# Fitting a minibinder to the organic hydroperoxide resistance regulator

The surface covered by this binder was mostly helical: an arginine-bearing stretch, a short loop leading into the next helix, and a neighbouring patch of proline, leucine and threonine. It belongs to the organic hydroperoxide resistance transcriptional regulator from Gammaproteobacteria.

Target sequence: MTMNLPGQNNSAENPLALDNQLCFALYSAQRAMTALYRPFLAKLGITYPQYLVMLVLWEHHFSPHDSALSVKAMGERLYLDSGTLTPLLKRLESLQLLGRQRDSGDERVVNLVLTERGLKLREEAREIPQQMMCLTGATPESVTAIRGLIQMLNQQLRSTA

Starting minibinder, 76 residues: MSSSSSGMSEEEREELMRELERKYREARRKYRRGGGLTEEEIFFIVLDEFYDYLEENGKSKYIDQAYEMVEEVRRR

All structures and binding outcomes here were computed, and none was measured. Each design was built on and compared with the best one so far, which I call the baseline.

## Helix 2 and the target's loop

The first design combined E41S/E49W/I63Y and, according to the prediction, bound worse than the baseline. On binder helix 2, Glu41 had touched the target's Ala42 and formed a salt bridge with its Lys43, while Glu49 had rested against target Arg38. On binder helix 3, Ile63 had met target Pro87. The variant could not be placed reliably, and the loss could not be assigned to any one mutation.

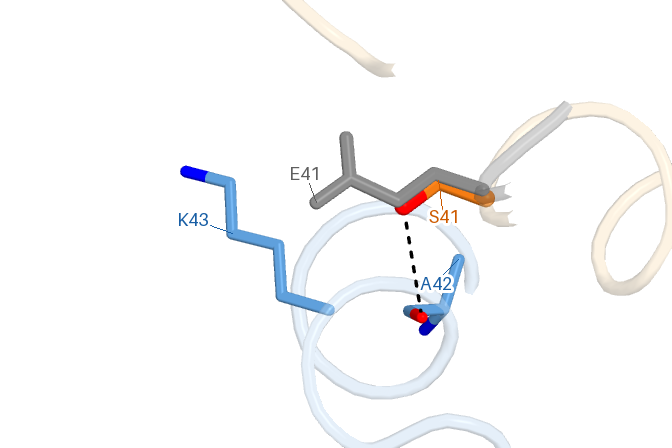
E41S near target Ala42 and Lys43, with the old side chain gray, the new one orange and target residues blue. Only one of the repeated predictions is pictured each time, with dashes for its possible hydrogen bonds; the text goes by what most predictions agree on, which may be fewer bonds.

With Y51F, the modelled complex appeared about as stable as the baseline. Binder Tyr51 had lain against the target's Thr47 and Leu88, whereas phenylalanine kept only Thr47. The hydroxyl seemed to contribute little, but with nothing gained, tyrosine stayed.

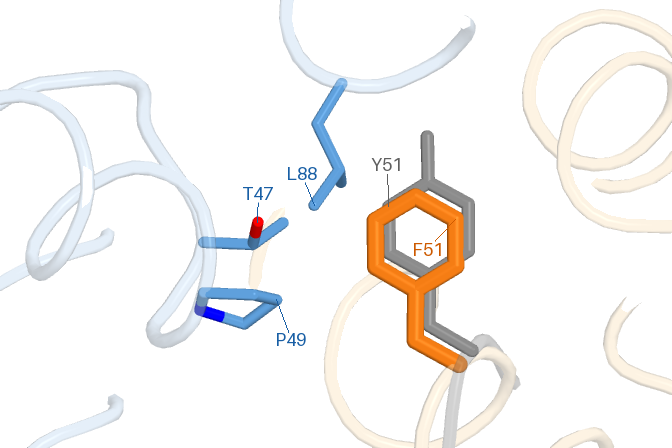
Y51F beside target Thr47, Pro49 and Leu88.

Bearing F44Y, the binder had essentially unchanged predicted affinity. Either ring on helix 2 covered the target's Ala42, Gly45 and Ile46, where a helix runs into the loop. There was apparently room for a hydroxyl but no use for it, and phenylalanine was retained.

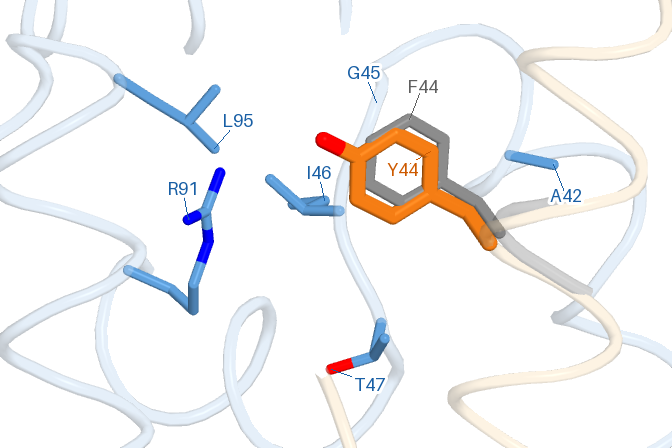
F44Y among target residues including Ala42, Gly45 and Ile46.

The D48T variant was predicted to bind far worse than the baseline. Binder Asp48, midway along helix 2, had nestled against the target's Arg38, Thr47 and Tyr48, forming a salt bridge to the arginine and a hydrogen bond to the tyrosine's backbone. Backbone NH groups at the start of a helix are natural partners for a carboxylate. Threonine gave no dependable binding mode, probably because a neutral, branched side chain could not do both jobs.

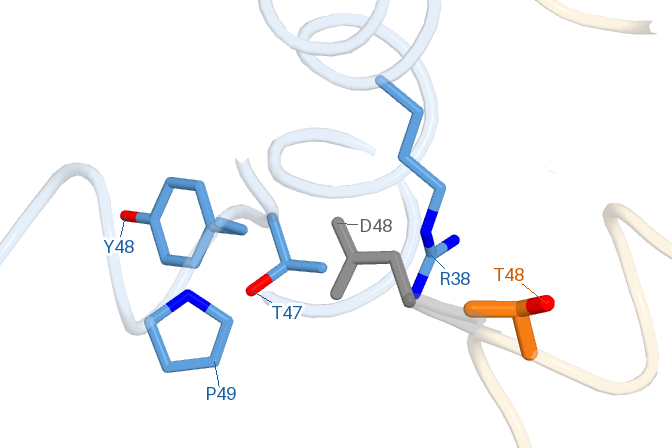
D48T laid onto the earlier pose, near target Arg38, Thr47 and Tyr48.

Carrying D48W, the computed complex looked far less stable than the baseline. No convincing arrangement emerged. An indole offered plenty of surface but no negative charge, which suggested that bulk could not replace the aspartate's polar interactions.

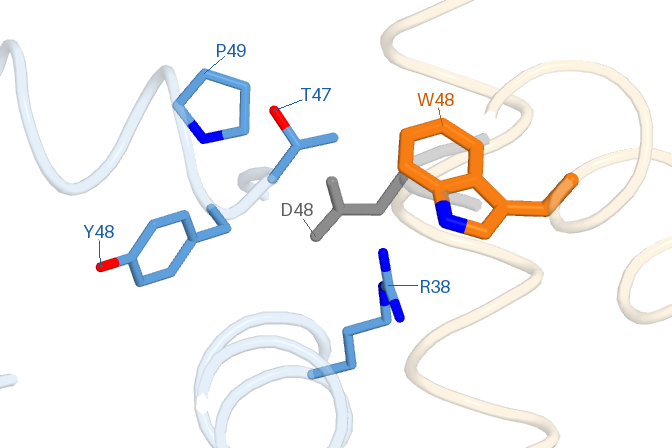
D48W superimposed on the earlier pose, with target Arg38, Thr47 and Tyr48.

## Helix 3 and the flanks of the interface

With I63R, the binder was expected to bind much less strongly. Its isoleucine had leaned on target Pro87, and the arginine variant had no well-defined position on the target. A long, charged side chain plausibly suited that largely nonpolar patch poorly.

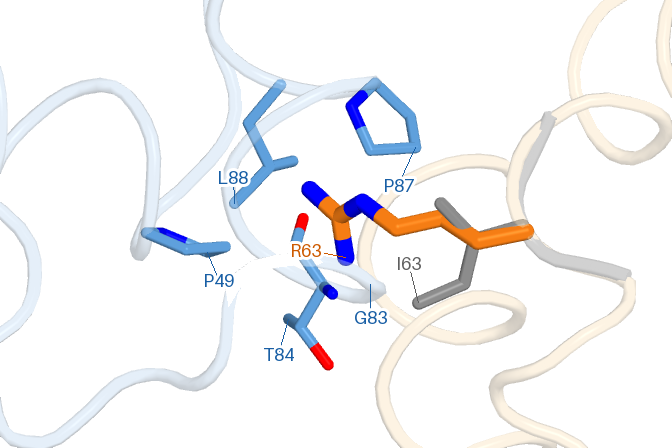
I63R laid onto the earlier pose, near target Thr84, Pro87 and Leu88.

According to the prediction, G35S bound about as well as the baseline. This position lay in the binder's loop before helix 2, and neither glycine nor serine made lasting contact with the target. Glycine was kept.

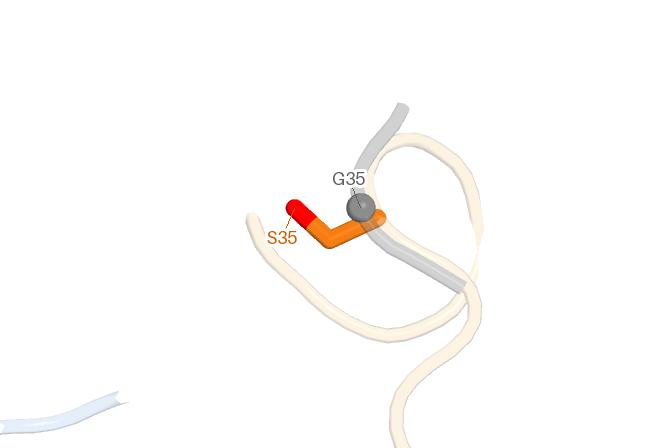
G35S, with no target residue near enough to draw.

The complex carrying E41D was modelled as less stable than the baseline. Aspartate preserved the binder's charge but shortened the side chain by a methylene, and the docking became uncertain. Reaching the target's Ala42 and Lys43 may have required the extra length, which the earlier serine also lacked.

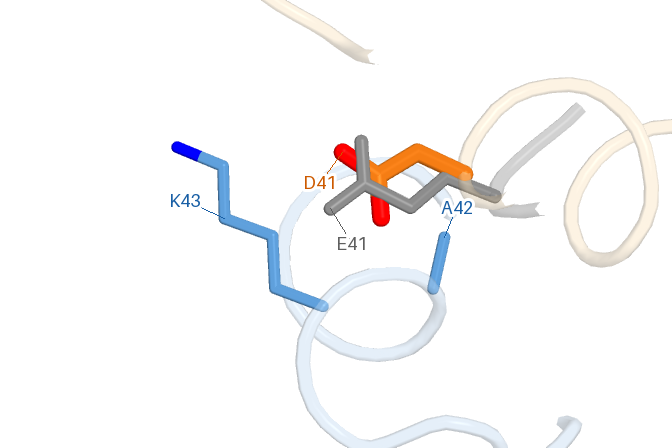
E41D beside target Ala42 and Lys43.

Bearing L37F/F44W/Y51W, the binder had far lower predicted affinity. Its loop residue Leu37 had touched target Pro39, its Phe44 had covered the entrance to the target's loop, and its Tyr51 had met target Thr47 and Leu88. All grew larger, and no trustworthy complex resulted. Crowding was a reasonable guess, though no individual mutation could be blamed.

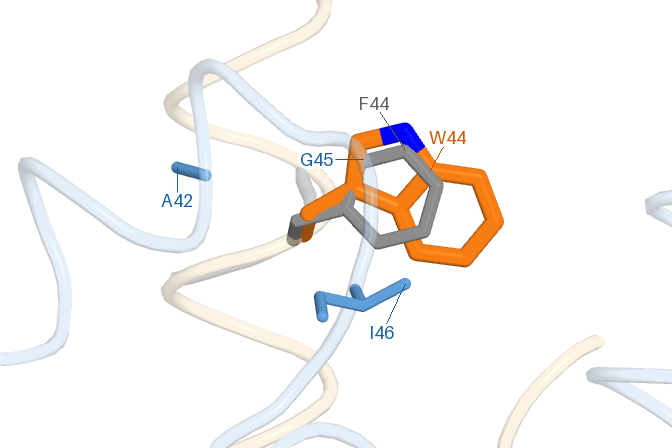
F44W laid onto the earlier pose, against target Ala42, Gly45 and Ile46.

The I63F variant was predicted to bind better than the baseline. Phenylalanine kept the contact with target Pro87 and also reached target Thr84. Aromatic faces sit well against proline rings, so a broader nonpolar surface probably helped. The similar tyrosine had been tried only alongside other mutations, leaving its own effect unknown. I63F was carried forward.

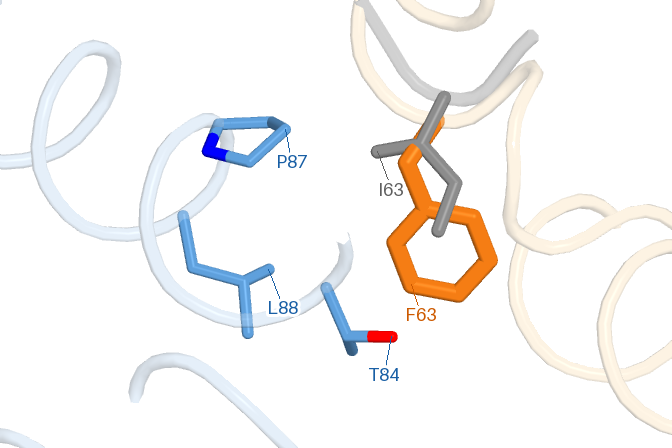
I63F with target Thr84, Pro87 and Leu88.

## Helical positions across the binding face

With L47P, the modelled complex appeared far less stable than the new baseline. Binder Leu47 had rested on target Thr47, and the variant could not be docked with confidence. Proline lacks the backbone NH that a helix relies on, so it may have distorted helix 2 right beside the binder's Asp48.

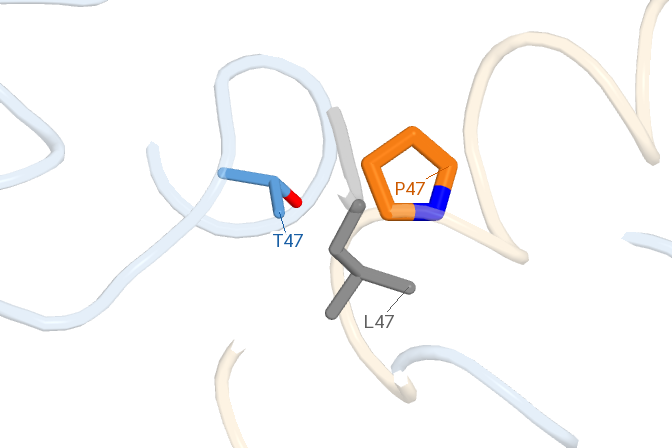
L47P next to target Thr47.

Bearing D64P, the binder was computed to bind less strongly. Its Asp64 had touched target Pro87 in the baseline, while the variant's placement was unclear. Losing that contact or disturbing helix 3 beside binder Phe63 could have been responsible.

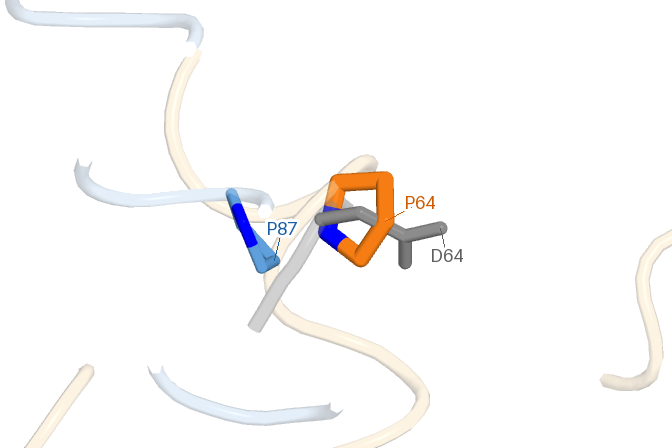
D64P next to target Pro87.

According to the prediction, D52E bound far better than the baseline. Binder Asp52, on helix 2, had already formed a salt bridge with target Arg38. Glutamate preserved it and added a hydrogen bond to target Thr34, a helical turn away. The extra methylene apparently let the carboxylate reach both partners, and D52E joined I63F in the baseline.

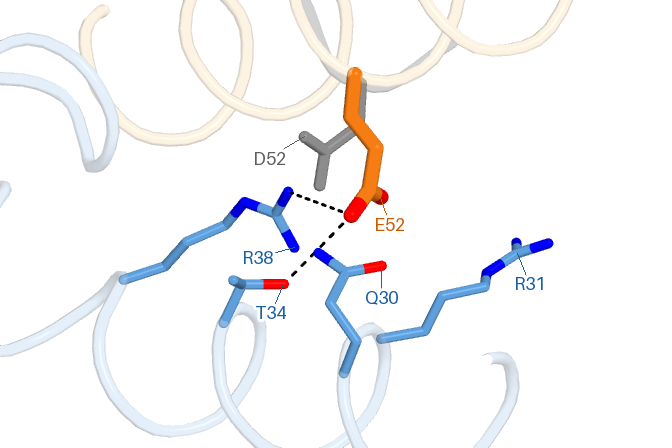
D52E with target Gln30, Arg31, Thr34 and Arg38.

Carrying G35F/E41Q/I45V, the computed complex appeared more stable than the baseline. In the binder's loop, Phe35 reached target Pro39, where glycine had made no steady contact. Binder Gln41 touched the target's Ala42 and Lys43 just as glutamate had; the original salt bridge was already absent from this baseline. On helix 2, binder Val45 kept target Arg38 but gave up isoleucine's contacts with target Pro39 and Ala42.

Another aromatic ring on a proline was a tempting explanation, but no design isolated it. All three mutations were carried forward.

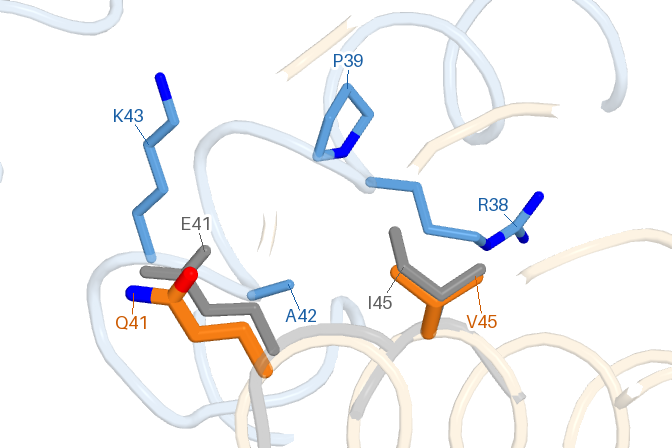
I45V and E41Q near target Arg38, Pro39, Ala42 and Lys43.

## The middle of helix 2

With D48P, the binder's predicted affinity fell sharply, and no reliable bound arrangement remained. Proline removed the carboxylate linking target Arg38 to the backbone of target Tyr48, as threonine and tryptophan had, and probably strained the helix as well.

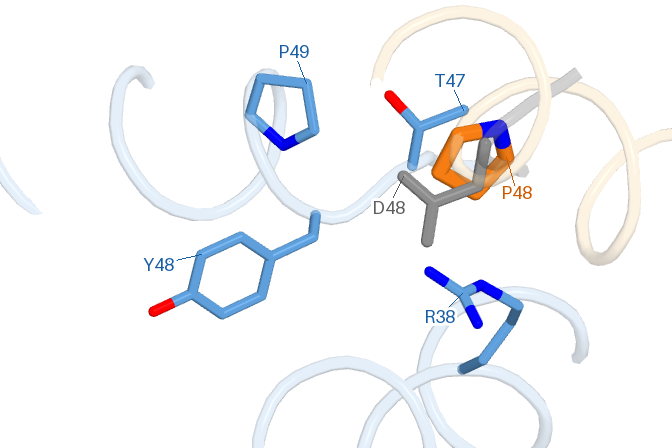
D48P laid onto the earlier pose, beside target Arg38, Thr47 and Tyr48.

F44Y, tried again on the current baseline, was predicted to make no real difference to binding. Tyrosine kept the contacts with the target's Ala42, Gly45 and Ile46 but lacked the one that phenylalanine now made with its Leu95. That contact seemed dispensable, and binder Phe44 stayed.

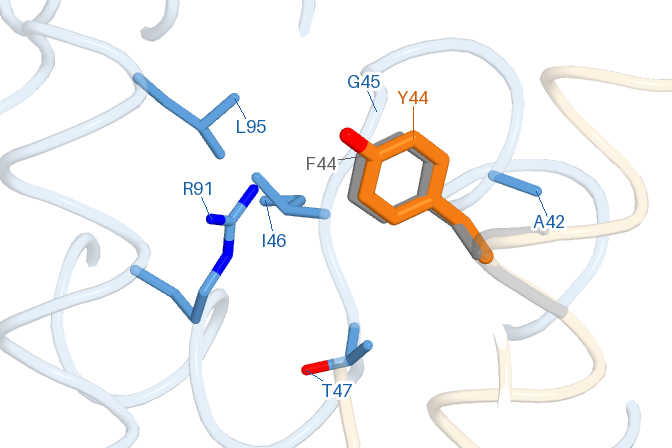
F44Y with target residues including Ala42, Gly45, Ile46 and Leu95.

Carrying V45E, the modelled complex looked far less stable than the baseline. Binder Val45 had pressed against target Arg38, so an acid might have seemed attractive, yet the variant found no credible binding mode. Isoleucine and valine had both fitted here, suggesting a need for nonpolar contact. Glutamate may also have put too much charge near the binder's Asp48 and Glu49.

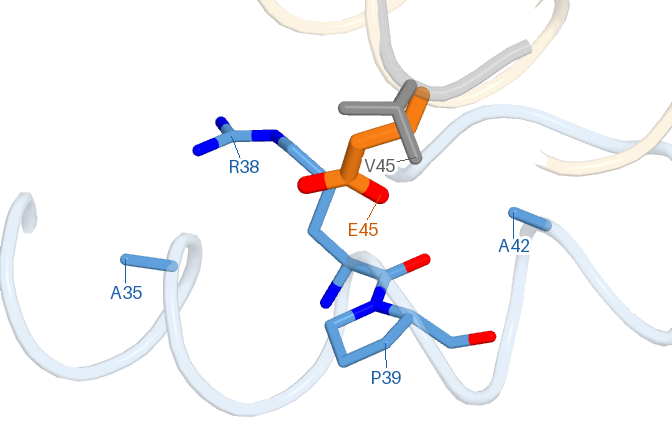
V45E laid onto the earlier pose, near target Ala35, Arg38, Pro39 and Ala42.

## The interface as a whole

The best design carried G35F/E41Q/I45V/D52E/I63F. It was predicted to bind far better than the starting minibinder, with a confidently modelled interface.

Final sequence: MSSSSSGMSEEEREELMRELERKYREARRKYRRGFGLTEEQIFFVVLDEFYEYLEENGKSKYFDQAYEMVEEVRRR

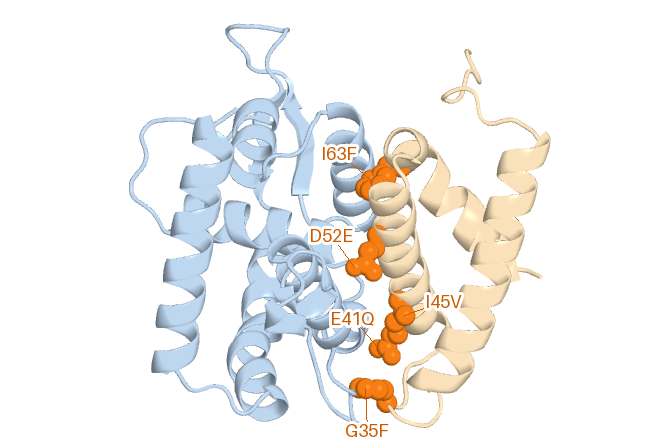
The final complex, with the target pale blue, the binder pale orange and side chains that differ from the start as orange spheres.

The predictions favored precisely placed acids around target Arg38. Binder position 48 needed aspartate, among the residues tried, to engage both that arginine and the backbone of target Tyr48. Position 52 preferred glutamate, which also reached target Thr34. In the final model, the binder's Glu49 and Glu56 formed further salt bridges with target Arg38 and Arg31, respectively.

Around this polar centre, the models favored nonpolar contact: binder Phe63 on target Pro87, a branched hydrophobe at binder position 45, and either phenylalanine or tyrosine at 44 and 51. Binder Phe35 on target Pro39 and binder Gln41 beside target Lys43 were supported only as part of a combination.

The predictions argued against replacing binder Asp48, shortening the side chain at 41, placing glutamate at 45 or arginine at 63, enlarging 37, 44 and 51 together, and putting proline into the binding helices.